Design review: a minibinder for a Mesorhizobium DUF4142 protein

The binder covered a helical surface of the DUF4142 domain-containing protein from an unclassified Mesorhizobium, where aromatic side chains and histidines lie alongside several arginines. All structures and binding effects here were predicted, not measured, and may be mistaken.

Target sequence: MEIDVKHPIARVAAHHGKGVLRALFGLLLAAGISEATPAYSQSRSDRTFLEWAIQIEIQQQDMGRIAQRRAQTPAVRELGTYLLERHRQAESRLRQISSRLGVELSNRLSATHLRVQRRFTSIPSANFDRGFIRHEVGDYRYFIVHFEAAAASRNSSIRQYATNELTSLRQDQTRILTLAHQGS

Starting binder, 69 residues: MDEKTKKDLEKLKKARKENKKDLEKDGDLSKEEIKEYLEDKDKLPIDKLPRPDEDDEEVEEALKKIKKE

This is the structural model for those sequences.
């Protein structure tokens, strides 16, 4: 009575034997494909952008610190203080987004960054303000292009970061250009 | 290549040209230093921009033309 052929356990066991084997096989394939493909196929473009962006945010903070020390005028010193704080905040947001996306960001300086740091640490003081403003004018032209492109990213976190940062970069650029025109 | 990508590459070309012009006008850097600056900026990841349905080889070839300028 308790274990005859009508017992639900026997019927469930028969279905489980075939269903479990097929489900396990299908689950392993689906889980493996899902984990290997979509989670880490954040496009190579997205990861490379984030790695470049963190370098820019660190570089601009260093440029701000250098200007705080070496500016020859209050206007350029104040620009340095502004850039330092603005890009510190941008770095914080960038690291939050990268953490959510599972992208590890380096704090190491690139060769390009080291070269810029050396130039503006050693440039003659009489040339500092003009050289600094020229460098920032040129760099911001590149920043704007890259962030405009990233604002079209299919990744919503990157798109949101780039859109917000682009607004700030345009405001930074206006400040930089104002000083460039006053000194020309 | 889609129109947005073409516009982005055109903007990069313009930015590179204007930077070169500014640096040459200033006279503070040697020709070699200007070349080094431009080459460093050519390493920016515009060739890695998020693109919907782009052939990576086509974009890379267009970027090589820009970098040769």
């Amino acid at each position: 009575m308790e274990i005859d052929v009508k017992h639900p356990i026997a019927r469930v066991a028969a279905h489980h034997g075939k269903g479990v084997l097929r489900a396990l096989f299908g689950l392993l394939l689906a889980a493996g494909i899902s984990e290997a493909t979509p989670a880490y196929s954040q496009s190579r473009s997205d990861r490379t952008f984030l790695e470049w962006a963190i370098q820019i945010e660190i570089q601009q903070q260093d440029m701000g610190r250098i200007a705080q020390r070496r500016a020859q005028t209050p206007a350029v010193r104040e620009l340095g203080t502004y850039l330092l704080e603005r890009h510190r905040q941008a770095e914080s947001r960038l690291r939050q987004i990268s953490s959510r996306l599972g992208v590890e960001l380096s704090n190491r300086l690139s060769a390009t960054h080291l070269r810029v740091q050396r130039r503006f640490t050693s440039i003659p003081s009489a040339n500092f303000d003009r050289g600094f403003i020229r460098h920032e004018v040129g760099d911001y032209r590149y920043f704007i292009v890259h962030f405009e492109a990233a604002a079209a990213s299919r990744n919503s976190s990157i798109r949101q970061y780039a859109t917000n940062e682009l607004t700030s970069l345009r405001q930074d650029q206006t400040r930089i250009l104002t000083l460039a025109h006053q000194g020309s | 290549m889609d129109e947005k990508t073409k516009k982005d590459l055109e903007k990069l070309k313009k930015a590179r040209k204007e930077n070169k012009k500014d640096l040459e006008k200033d006279g503070d850097l040697s020709k070699e230093e200007i070349k080094e600056y431009l080459e460093d900026k050519d390493k920016l990841p515009i060739d890695k921009l998020p693109r919907p349905d782009e052939d990576d080889e086509e974009v890379e070839e267009a970027l090589k033309k820009i970098k040769k300028e």

The binder's first helix ran along target G138, R141, Y142 and V145, and its second reached target T112, W52 and H146. In the loop between them, binder D26 and D28 paired with target R134 and R130, respectively.

The first variant, D28P with P45V, ranked far lower than the start. It removed the loop's acidic partner for target R130 and the second-helix proline that rested on target T48, W52 and H146. The binder could not be placed reliably, so contacts could not explain the drop.

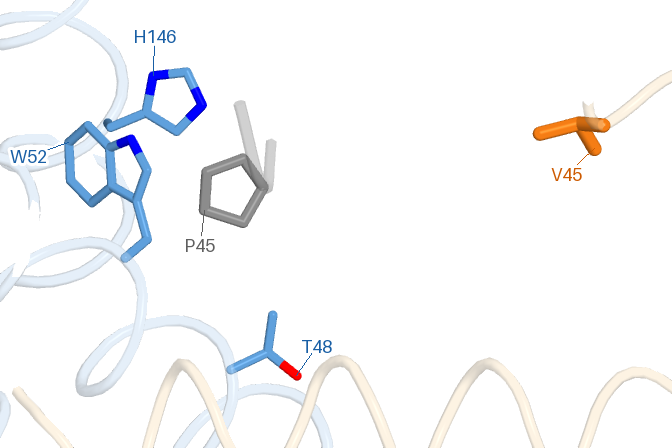
P45V overlaid on the earlier pose near target T48, W52 and H146, with the old side chain gray, the new one orange and target residues blue. Dashes in these pictures mark polar contacts in a single prediction; only those that persist from model to model count as bonds in the text.

N19M with P45T increased predicted affinity and became the best design so far. In the first helix, methionine gave up hydrogen bonds to target G138 and R141 and lay against G138 and Y142. Threonine touched target Y142, while its backbone, which unlike proline's has an amide hydrogen, bonded to target H146. The whole pose shifted, and neither change could be credited alone.

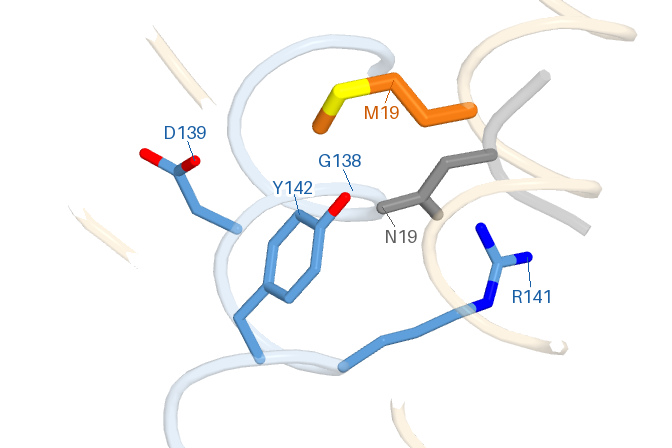
N19M beside target G138, D139, R141 and Y142.

Adding K4L and E33K made predicted binding much weaker. Binder K4 had rested on target A152, and binder E33 had grazed target R119. A lysine near that arginine may have been repelled, but there was no dependable pose to check.

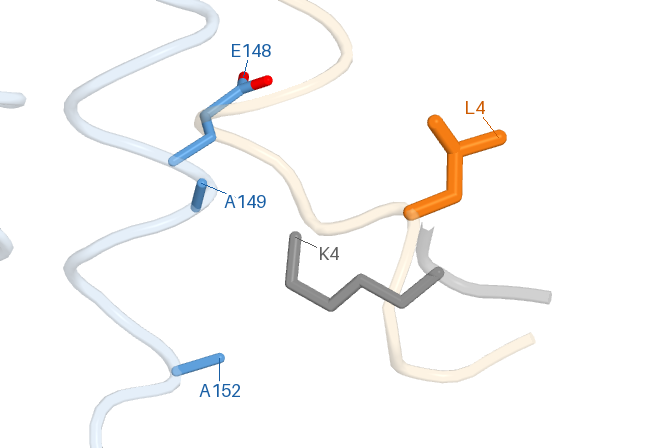
K4L overlaid on the earlier pose near target E148, A149 and A152.

K11Q with D26W also ranked far lower. Salt bridges to target E148 and R134 disappeared, and the binder shifted, with the tryptophan against target R119, I123, R130 and G131. The added bulk apparently could not make up for the charge pairs.

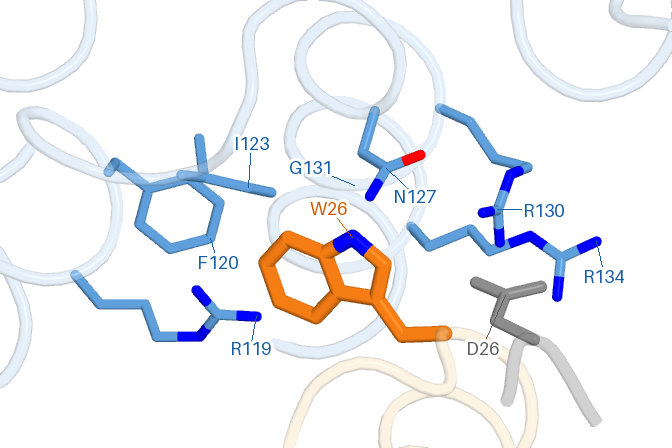
D26W among target R119, I123, R130, G131 and R134.

With E33I and T45W, predicted affinity decreased. The isoleucine found no lasting partner. The tryptophan reached a largely aromatic pocket including target W52, I56, Y142 and F143 and hydrogen-bonded to target D139, but the binder's loop lost contacts with target R134 and R119. Either change could have been responsible.

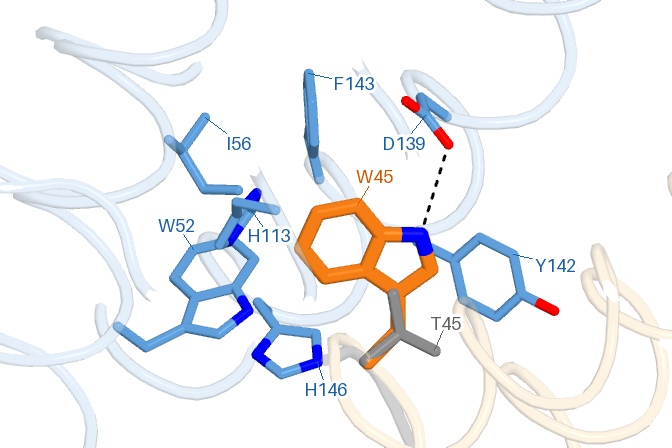
T45W among target W52, I56, H113, D139, Y142 and F143.

D8W with T45Y left the ranking about the same. Tyrosine occupied that pocket and also bonded to target D139, while the first-helix tryptophan met target H146, replacing an aspartate that made little contact. The same loop contacts were lost, as was binder K4's contact with target A152, perhaps offsetting the gains.

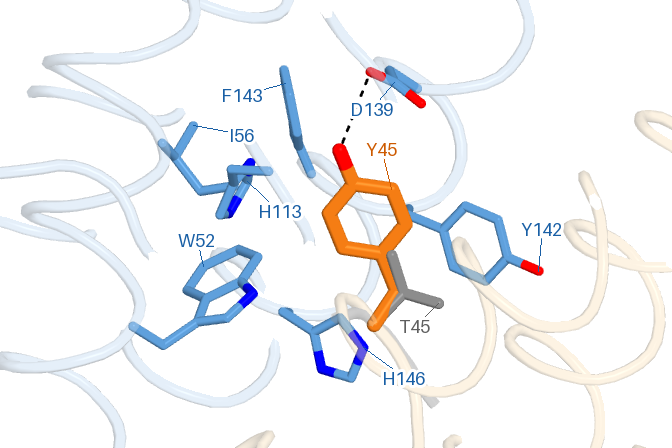
T45Y among target W52, I56, D139, Y142, F143 and H146.

Pairing D8W with P50N weakened predicted binding greatly. The tryptophan lay on target V145, H146 and A149. Proline, just past the second helix, had covered target F49, H146 and A149; asparagine instead bonded to the A149 backbone and touched target S153. Since D8W had been tolerated alongside T45Y, losing the proline's nonpolar ring was the likelier cause, though this was not isolated.

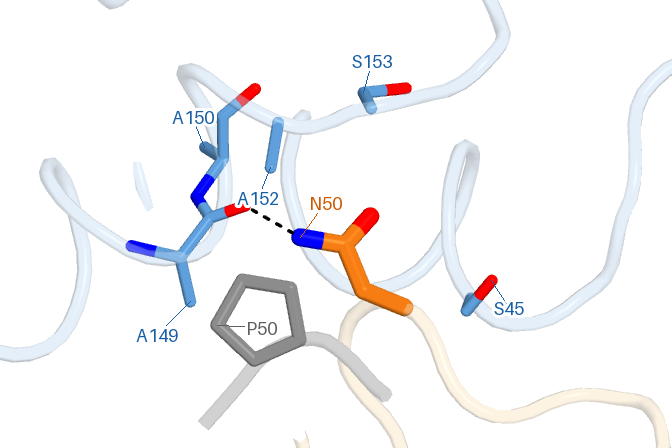
P50N near target S45, A149 and S153, with the old binder overlaid on the new pose.

R16G with Y37F ranked far below the best design so far. Binder R16 had only brushed target Y142, whereas binder Y37 had touched target V116 and hydrogen-bonded to target H135. Phenylalanine lacks the hydroxyl for that bond, and glycine tends to destabilize helices. Without a trustworthy pose, both explanations remained conjecture.

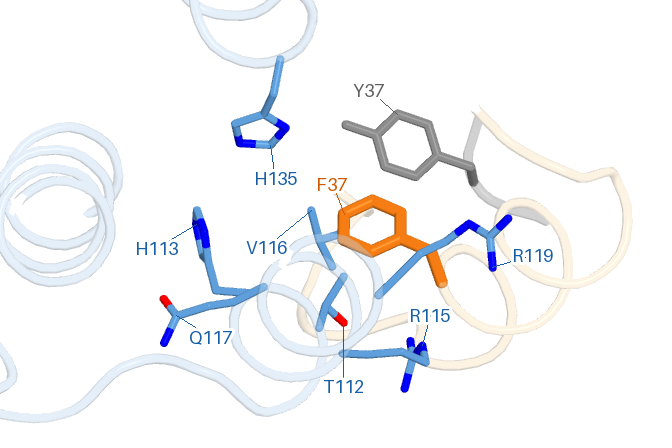
Y37F overlaid on the earlier pose near target V116, R119 and H135.

D8N with D22G made little difference to predicted affinity. Asparagine settled against target V145, and glycine replaced side-chain contact with target R134 by a backbone hydrogen bond. Neither first-helix aspartate seemed essential in this setting.

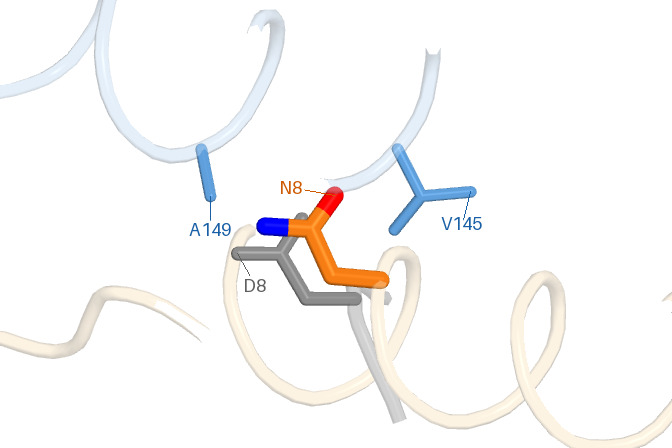
D8N beside target V145 and A149.

M19N with T45Y strengthened predicted binding, and both changes were carried forward. The restored asparagine only skimmed target G138, R141 and Y142. Tyrosine kept threonine's backbone bond to target H146 while reaching target W52, I56 and F143 and bonding to D139. A ring with a polar tip plausibly suited an aromatic pocket containing an acid. Still, T45Y had brought no net gain with D8W and binder M19, so the accompanying residues mattered.

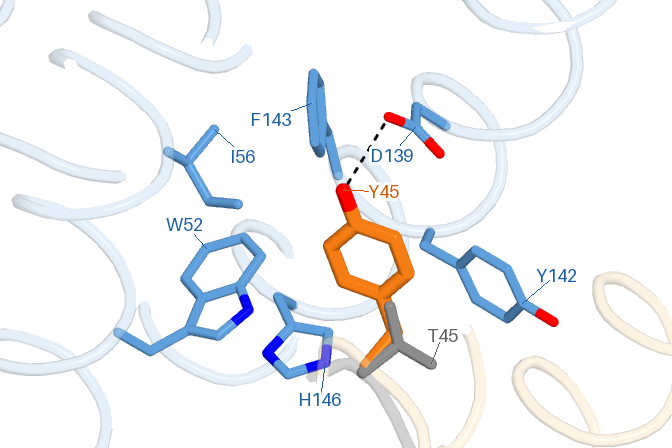
T45Y with target W52, I56, D139, Y142, F143 and H146.

Against this new best design, D28E with L44S ranked about level. The longer loop acid kept its salt bridge to target R130 and exchanged the one to R134 for a hydrogen bond to target N127. In the second helix, serine lost leucine's contact with target T112 but retained H113 and the backbone bond to target W52.

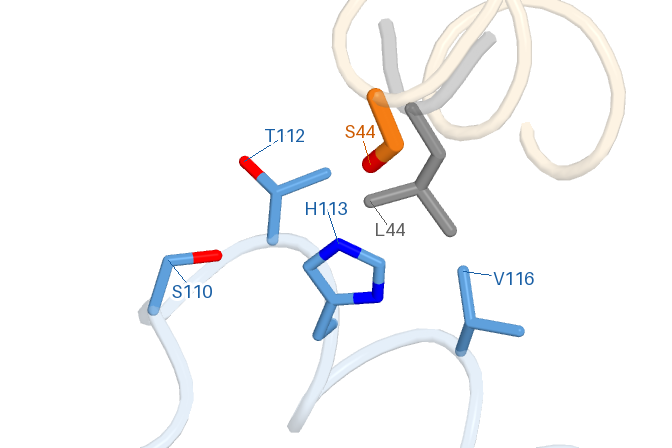
L44S near target S110, T112, H113 and V116.

Predicted binding was likewise essentially unchanged by E18L with L44A. The first-helix leucine still lay against target R141, without glutamate's salt bridge. Alanine no longer reached target T112 or H113 but kept the backbone bond to target W52, suggesting that bulk at binder position 44 was optional.

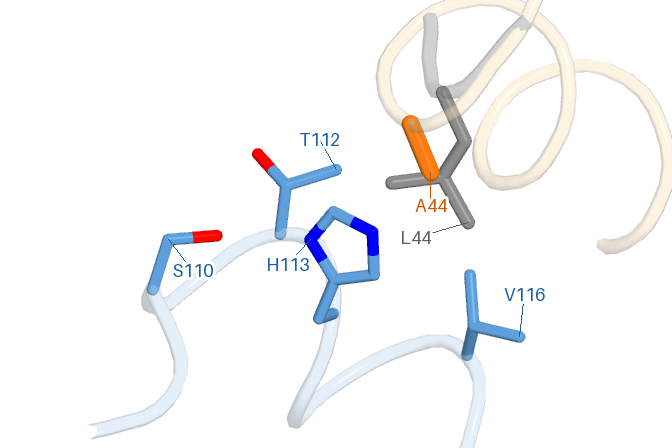
L44A near target S110, T112, H113 and V116.

L12W with K48T lowered predicted affinity. Tryptophan touched the same target residues as leucine, Y142 and V145. The new threonine, at the end of the second helix, kept contact with target W52 and added target T48 and a hydrogen bond to H146. Binder I46 lost its contact with target Y142, but the contacts did not clearly explain the decline.

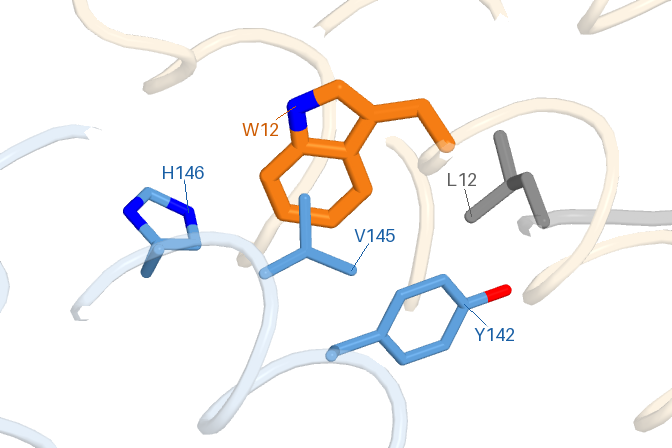
L12W beside target Y142, V145 and H146.

K41W with L44I ranked higher and became the best design so far. The second-helix lysine had bonded to target H135 and formed a salt bridge with D139. Tryptophan spread across target H135, G138 and Y142 while still hydrogen-bonding to D139. Isoleucine reproduced leucine's contacts, so the broader ring was the more plausible source of the gain, although it was never tried alone.

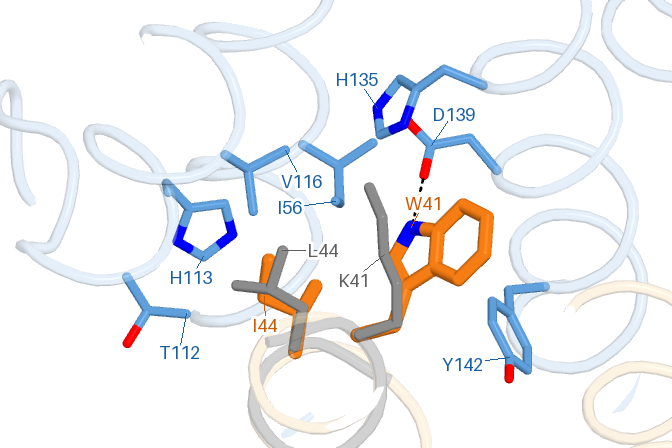
K41W and L44I among target T112, H113, H135, D139 and Y142.

On that background, R51E with E54D gave weaker predicted binding. In the loop after the second helix, position 51 traded a backbone bond to target S45 for a salt bridge with target R44, while position 54 stayed uninvolved. Binder I46 and P50 lost contact with target Y142 and H146, respectively, which may have outweighed the new charge pair.

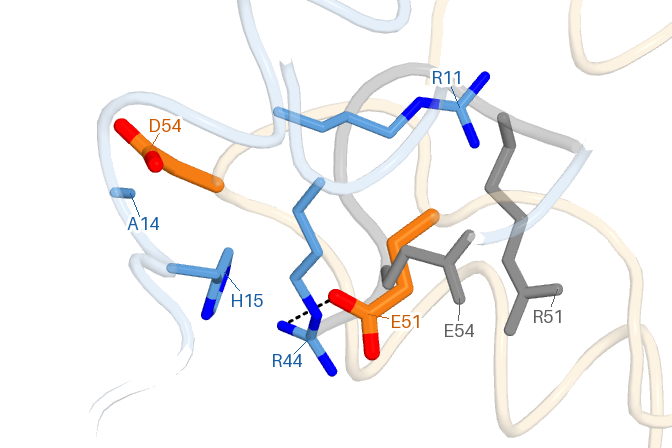
R51E and E54D with target R11, A14, H15 and R44, the old binder overlaid on the new pose.

The best design overall carried K41W, L44I and P45Y, with position 19 back at asparagine. It ranked far higher than the start, and its interface was predicted with confidence.

Final sequence: MDEKTKKDLEKLKKARKENKKDLEKDGDLSKEEIKEYLEDWDKIYIDKLPRPDEDDEEVEEALKKIKKE

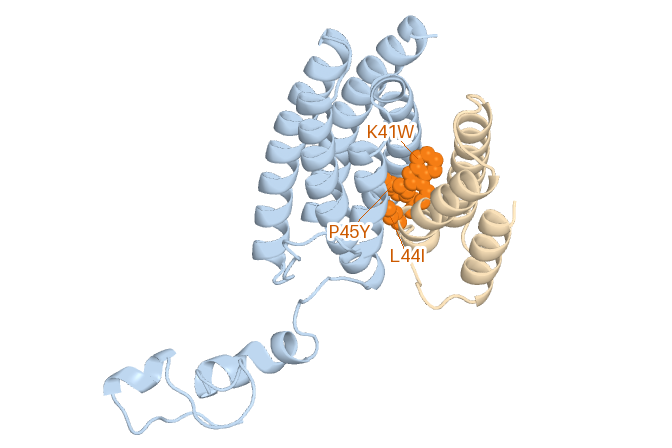
The final complex, with the target pale blue, the binder pale orange and side chains that differ from the start as orange spheres.

For this target, the predictions favored aromatic side chains able to hydrogen-bond on the binder's second helix: Y45 in the pocket by target W52 and F143, W41 over target G138 and Y142, both bonded to target D139, and Y37 at target H135. Around them, the best design kept binder L12 and P50 for nonpolar contact, K11 opposite target E148, and acids at 26 and 28 facing target R130 and R134. Binder positions 18, 22 and 44 appeared tolerant. With the caution that changes came in pairs, the predictions argued against removing the charges at binder 11 and 26, putting proline at 28, losing the Y37 hydroxyl or the P50 ring, enlarging L12, or replacing E33, and against adding contacts at the expense of those already made.